# Side-chain changes in a nanobody against a DUF503 protein

The target was a DUF503 domain-containing protein from a Poribacteria bacterium, possibly a single domain of the full protein.

Target sequence: MVVGICTLYLVLPSGSSLKEKRQVVNSIRDRIKSRYNVSIAEVDNHNSIRQITIGIACVSNSLGHARKIMSNIIEFVGQNYIYETFDYEVEII

Starting nanobody (VHH): QVQLQESGGGLVQPGGSLRLSCAASGSDVNFNQMGWYRQPPGKQREWVATIVDIVGPKYADSVKGRFAISRDNAKNTVYLQMNDLKPEDTAVYYCNAVKNNEQSWGQGTQVTVSS

The two are predicted to dock like this:
Amino acid sequence: MVVGICTLYLVLPSGSSLKEKRQVVNSIRDRIKSRYNVSIAEVDNHNSIRQITIGIACVSNSLGHARKIMSNIIEFVGQNYIYETFDYEVEII
Amino acid sequence: QVQLQESGGGLVQPGGSLRLSCAASGSDVNFNQMGWYRQPPGKQREWVATIVDIVGPKYADSVKGRFAISRDNAKNTVYLQMNDLKPEDTAVYYCNAVKNNEQSWGQGTQVTVSS
């Protein structure tokens, strides 16, 4: 049994509002949860207008499967949302 | 420590082209993303373009269709091809890299577009 952990870090373009940031967070959470069997939440920077920090976890029987799920999620978010910066960390334990 | 060094700035006439380069050196240059910002005279630094390894490029609306960001991972270098340059593109251009939720910045290179 392995646990995949992914942290996403986005910085939204300048001029964003807290309302727009929360809409982005809600959209990411809802769309990832509907497509992937993962736990997902905003885990830091809740009051930041521009910074989004999202934690994602999955349980799997293989390291390769866990990495593929996280890579698919990173690619999905990176392609479907607007940002100035986008960074990520993946750990399999 | 990571160091970023920009090059390729200069003086160009409107409608001209320049290619900026930014070489990364140091102990950990495996960045998930690199990018370009610019600071026009008397204004705040503004985002220009970002390239994310597994996603590809993103651009500010003001430069879409005119600028192209690319990356050579073997050389740890990011490029900004700037075409159809306008006086409004005059700025100091800064290279940026992000790893472990930390940003690294270059010293900047001056681009001047003047008729």
């Amino acid at each position: 049994m392995v646990v995949g952990i992914c942290t996403l870090y986005l910085v939204l373009p300048s001029g964003s509002s807290l309302k727009e940031k929360r809409q982005v967070v809600n959209s990411i959470r809802d769309r990832i949860k509907s497509r992937y069997n993962v736990s997902i939440a905003e885990v830091d920077n809740h009051n930041s207008i521009r910074q989004i920090t999202i934690g994602i976890a999955c349980v799997s029987n293989s390291l390769g499967h866990a990495r593929k799920i996280m890579s698919n999620i990173i690619e999905f978010v990176g392609q479907n949302y607007i940002y100035e910066t986008f960074d990520y960390e993946v750990e399999i334990i | 420590q990571v160091q970023l060094q920009e090059s390729g700035g200069g003086l160009v006439q409107p409608g001209g082209s320049l290619r900026l380069s930014c070489a990364a050196s140091g102990s950990d240059v495996n960045f998930n993303q690199m990018g370009w910002y610019r600071q026009p005279p008397g204004k705040q630094r503004e985002w220009v373009a970002t390239i994310v390894d597994i996603v590809g490029p993103k651009y500010a609306d003001s430069v879409k269709g005119r600028f192209a960001i690319s990356r050579d991972n073997a050389k740890n270098t990011v490029y900004l091809q700037m075409n159809d340059l306008k006086p409004e593109d005059t700025a100091v251009y800064y290279c940026n890299a992000v790893k472990n939720n930390e940003q690294s910045w270059g010293q900047g290179t001056q681009v001047t577009v003047s008729s």

Numbering runs sequentially along each chain and follows no antibody scheme. The site centred on the target strand from E84 to E89, flanked by a helix bearing I74, G78 and Q79 and by strands bearing Y9, V11 and Q51. In the starting design, the binder's CDR2 lay against the helix, while CDR1 and CDR3 met the central strand.

All structures and effects on binding were computed, and none was measured. Each mutant was made from the running best and compared with it.

## N96R

With N96R in CDR3, the binder was predicted to hold the target less firmly. The asparagine had only grazed target T85, whereas arginine hydrogen-bonded to it. The contacts did not explain the decline, although confining a long, charged side chain can cost more than a hydrogen bond repays.

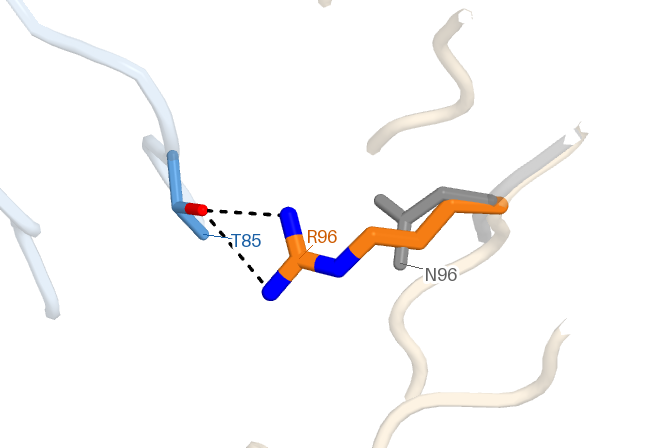
N96R beside target T85, with the old side chain in gray, the new one in orange and target residues in blue. These views use one predicted model apiece and draw its polar contacts as dashes; the discussion ignores those that don't recur across predictions.

## V52M and K58W

Together, V52M and K58W in CDR2 greatly hurt predicted binding, and no reliable complex emerged. Binder V52 had rested on target F86, and K58 had hydrogen-bonded to the backbone of target G78 and Y81. Lysine's amine suits the exposed carbonyls at a helix end, which tryptophan may serve poorly, but either change could have been responsible.

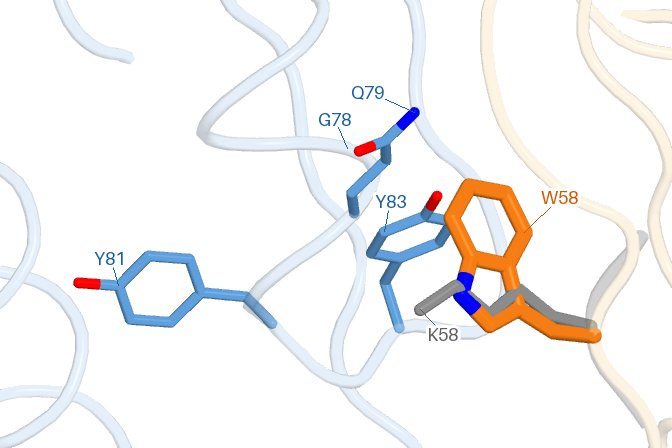
K58W laid onto the earlier design's pose, near target G78, Q79, Y81 and Y83.

## T50S and V52I

Relative to the running best, T50S and V52I made a far poorer predicted binder, with no dependable placement on the target. Binder T50 had hydrogen-bonded to the backbone of target E84, and V52 had packed against target F86. These CDR2 changes merely removed one methyl group and added another, suggesting a tight fit at one or both positions.

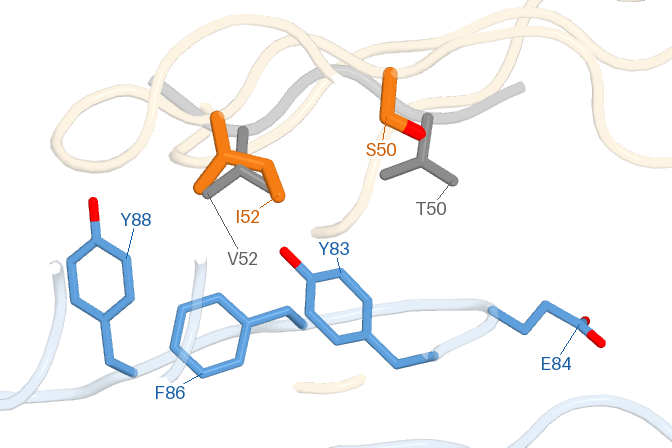
T50S and V52I near target Y83, E84, F86 and Y88.

## N32A and N101Q

Predicted affinity for the N32A and N101Q mutant went down. In CDR1, alanine gave up the asparagine's hydrogen bonds to target D87 and the Y88 backbone. In CDR3, glutamine stayed on target Y9 and added a bond to D87, while binder N100 lost its backbone bond there. The missing N32 amide was a plausible cause, though it was not isolated.

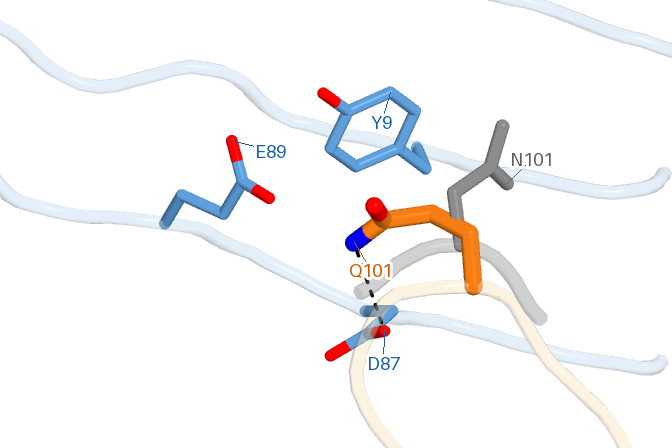
N101Q among target Y9, D87 and E89.

## N32L and T50L

N32L with T50L seemed to diminish predicted affinity sharply, leaving the binding mode uncertain. Binder N32 had hydrogen-bonded to target D87 and Y88, and T50 to the backbone of target E84. A leucine side chain can make no such bonds, so both changes probably left polar groups on the strand without partners.

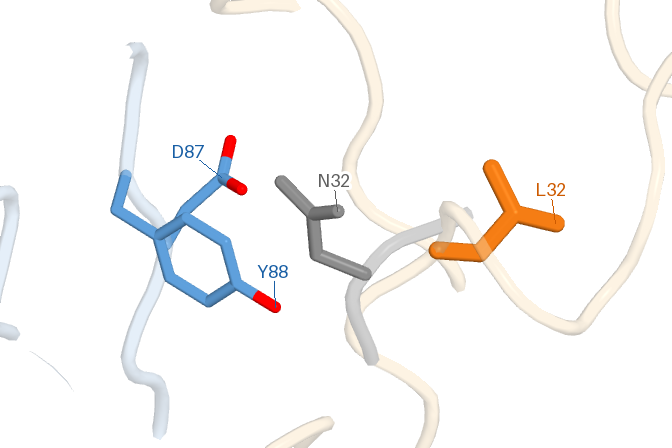
N32L laid onto the earlier design's pose, beside target D87 and Y88.

## I54V and N101S

With I54V and N101S, the binder's modelled hold on the target weakened. The shorter valine in CDR2 left target I74 and E75 on the helix and touched Y88 instead. Serine kept the contact with target Y9 but lost the backbone bond to D87. Either smaller side chain may have filled its space less well.

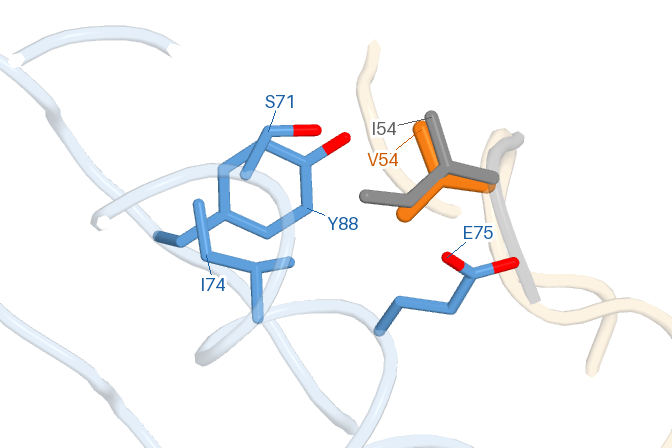
I54V near target S71, I74, E75 and Y88.

## I54L

I54L helped predicted binding and became the running best. Isoleucine had lain against target I74 and E75, whereas leucine reached both I74 and Y88. Branching one carbon farther from the backbone apparently let it bridge the nonpolar surfaces of helix and strand. The gain came even though binder N101 lost its backbone bond to target D87.

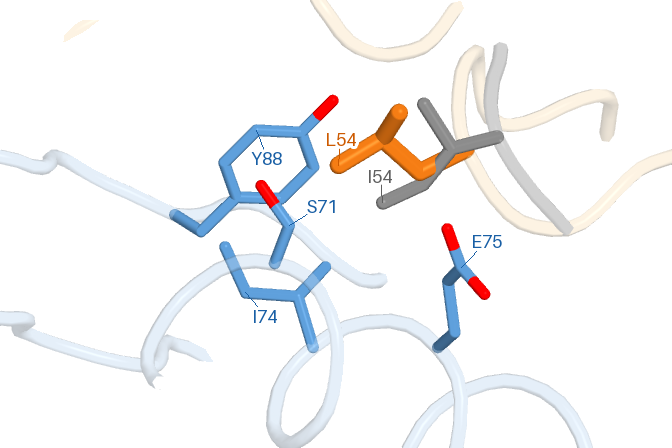
I54L near target S71, I74, E75 and Y88.

## Q33N and N101L

Q33N and N101L made a better predicted binder, and both were carried forward. In CDR1, the shorter amide kept its hydrogen bond to the backbone of target F86 but left T85. Leucine extended the CDR3 packing from target Y9 to Q51, plausibly suiting the tyrosine ring better than asparagine had.

Elsewhere, binder D53 gained a backbone bond to target Y88 and V55 reached target I74, while framework residues Y37 and W47 lost contact with target E84. Neither change could be credited alone.

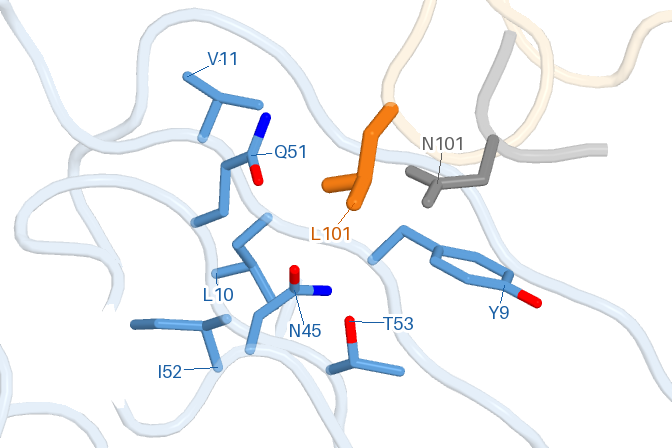
N101L near target Y9, V11, Q51 and T53.

## N33W and K58L

Predicted affinity fell steeply for N33W with K58L, and the complex could not be modelled with confidence. Binder N33 had hydrogen-bonded to the backbone of target F86, and K58 to target Y83 and the G78 backbone. Tryptophan may have crowded the strand, while leucine had no donor to replace lysine's amine.

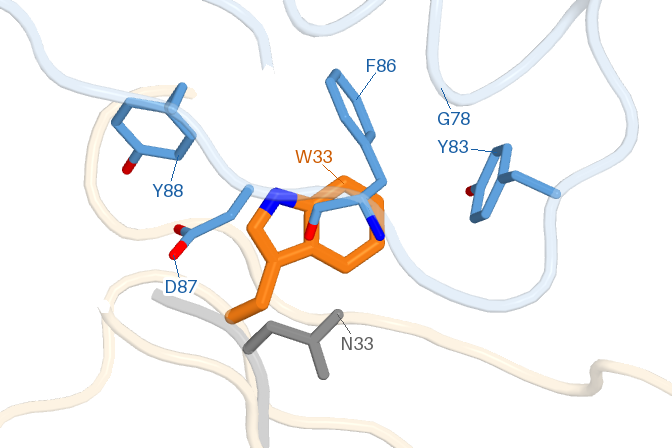
N33W near target Y83, F86, D87 and Y88.

## N32D and N100T

N32D and N100T appeared to cut predicted affinity severely, with no trustworthy arrangement of the two proteins. Binder N32 had hydrogen-bonded to target D87 and Y88, while N100 in CDR3 had touched target Y9 and bonded to D87 through its backbone. Aspartate would bring a negative charge close to D87, but this mutant could not separate that effect from threonine's.

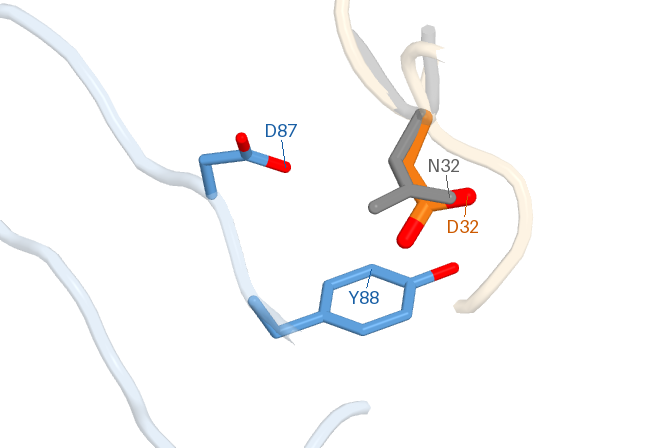
N32D laid onto the earlier design's pose, beside target D87 and Y88.

## N32D

With N32D alone, the binder was predicted to hold the target far less firmly, again without a credible pose. Aspartate matches asparagine in shape but replaces a hydrogen-bond donor with a negative charge, probably repelling target D87. This change was sufficient to account for the preceding result, leaving the effect of N100T unknown.

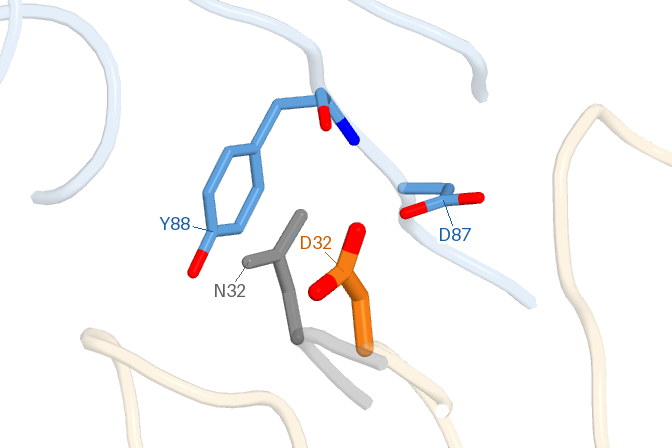
N32D beside target D87 and Y88.

## V55N and L101M

The pairing of V55N and L101M hurt predicted binding. In CDR2, valine had packed against target I74, G78, Q79 and F86. Asparagine traded some of that packing for hydrogen bonds to the helix backbone, perhaps a poor exchange in a largely nonpolar groove. Methionine left target Q51, reached T7 and Y88, and bonded to D87 through its backbone. Binder D53 also lost its bond to target Y88.

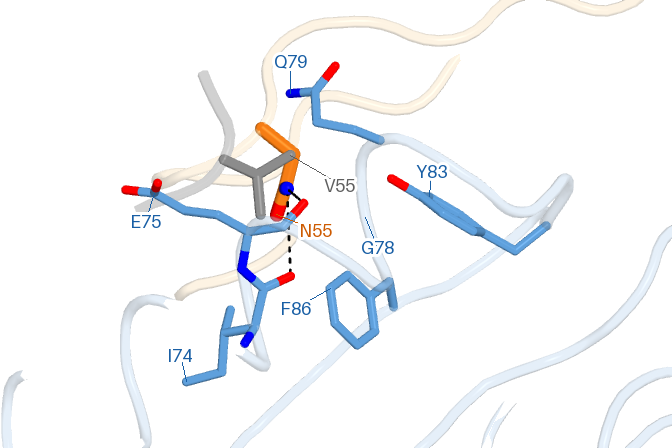
V55N among target I74, E75, G78, Q79 and F86.

## N33L and N100R

N33L and N100R made a roughly equivalent predicted binder, so the running best stood. Leucine exchanged the hydrogen bond to the target F86 backbone for packing on T85 and F86. Arginine kept the backbone bond to target D87, and added a hydrogen bond to Y9 and a salt bridge to E89. Binder D53 and V55 lost backbone bonds to the target, so gains and losses may have cancelled.

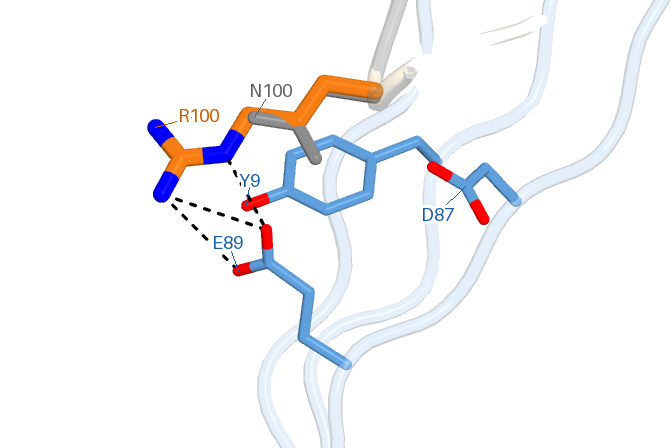
N100R among target Y9, D87 and E89.

## D53E and L54P

Predicted affinity dropped sharply for the D53E and L54P mutant. Glutamate kept the backbone bond to target Y88. Proline still touched target I74 and Y88 but lost the contact leucine had by then made with S71, and binder V55 lost its backbone bond to target Q79. The rigid ring may have distorted CDR2, although glutamate could also have contributed.

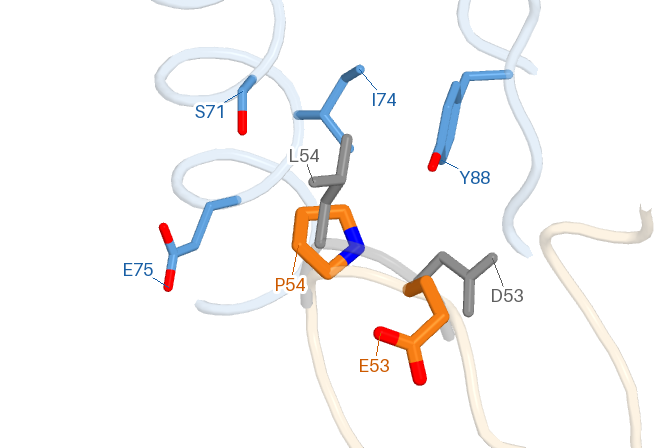
D53E and L54P near target S71, I74, E75 and Y88.

## V55E and L101Y

V55E with L101Y seemed to diminish predicted affinity greatly. Tyrosine spread onto target V11 and T53 and hydrogen-bonded to N45 and T53. Glutamate bonded to the helix backbone but abandoned target I74 and F86, and binder V52 also came away from F86. A charge in this groove may have outweighed the added CDR3 contacts, though tyrosine's own effect was unresolved.

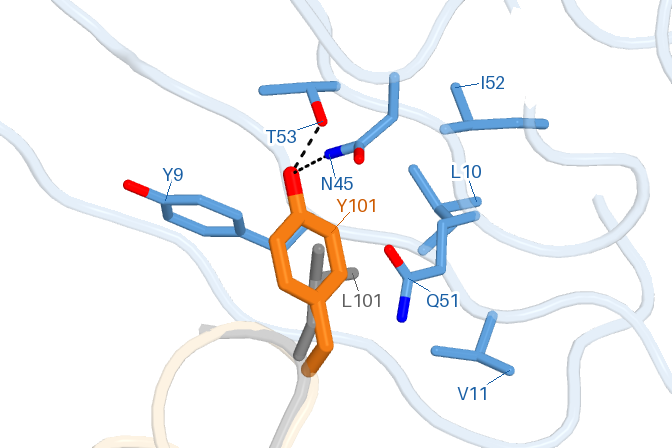
L101Y near target Y9, V11, N45, Q51 and T53.

## L54Y

With L54Y, the binder's computed hold on the target was much weaker. Tyrosine touched the same target residues as leucine, S71, I74 and Y88. However, binder D53 lost its backbone bond to target Y88, and binder N100 and Q103 came away from target Y9 and T85, respectively. The ring was probably too bulky to sit there without displacing the binder.

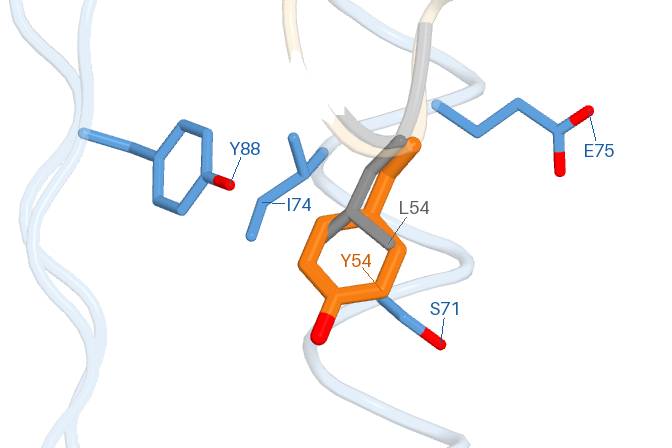
L54Y near target S71, I74, E75 and Y88.

## D53N and N100R

D53N and N100R helped predicted binding, and this mutant became the running best. Arginine again added a hydrogen bond to target Y9 and a salt bridge to E89, this time with binder N33 retained. Asparagine preserved the backbone bond to target Y88 while removing a negative charge near an acidic strand, and binder L101 reached target V11. Both changes plausibly improved the charge match, but neither was tested alone.

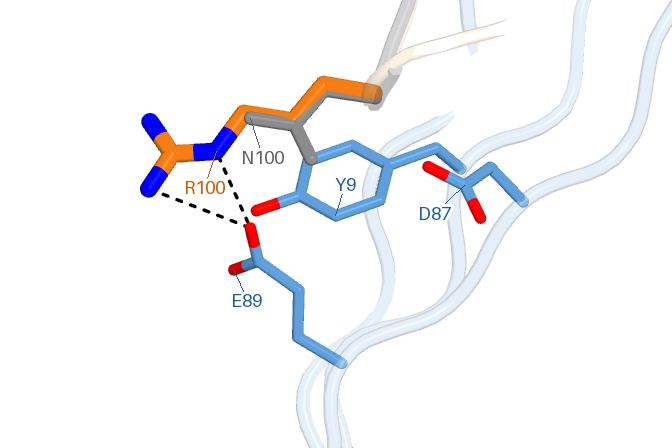
N100R among target Y9, D87 and E89.

## N33R

Relative to the running best, N33R made a far poorer predicted binder. Arginine lost the hydrogen bond to the target F86 backbone and only brushed E84, T85 and F86. Binder V55 and L101 also came away from target F86 and V11, respectively. Since leucine had been tolerated here alongside N100R, arginine's length or charge probably mattered more than the lost bond.

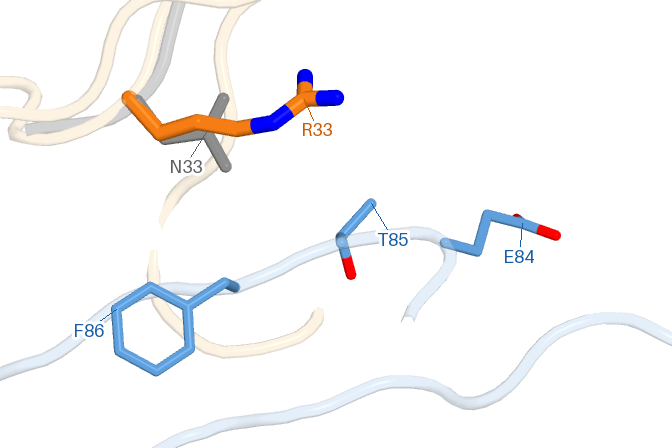
N33R beside target E84, T85 and F86.

## What the target wanted from a binder

The best design overall carried Q33N, D53N, I54L, N100R and N101L. It was predicted to bind far better than the starting nanobody, with a confidently modelled interface.

Final sequence: QVQLQESGGGLVQPGGSLRLSCAASGSDVNFNNMGWYRQPPGKQREWVATIVNLVGPKYADSVKGRFAISRDNAKNTVYLQMNDLKPEDTAVYYCNAVKRLEQSWGQGTQVTVSS

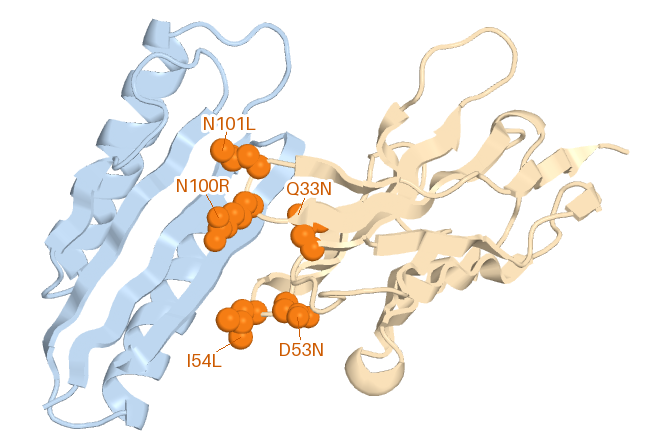
The final complex, with the target in pale blue, the binder in pale orange and side chains that differ from the start as orange spheres.

Along the target's central strand, the predictions favored compact, neutral hydrogen-bonding side chains: binder N32 against target D87 and Y88, and binder N33 against the F86 backbone. Between strand and helix, they favored medium-sized aliphatic residues, with binder V52 and V55 on target F86 and binder L54 bridging target I74 and Y88. Binder K58 supplied a donor at the helix end, and the neutral N53 held target Y88 through its backbone. In CDR3, the favored design placed R100 against target Y9 and E89, and L101 over target Y9, V11 and Q51, although each arrived with a second change.

The clearest things to avoid, by these predictions, were aspartate at binder position 32, tyrosine at 54, and arginine at 33 or 96. Polar replacements for V55 and any changes to T50, V52 or K58 also fared poorly, but were tried only in pairs. New hydrogen bonds did not reliably raise predicted affinity, which seemed to depend more on side chains whose size and charge let their neighbors stay seated.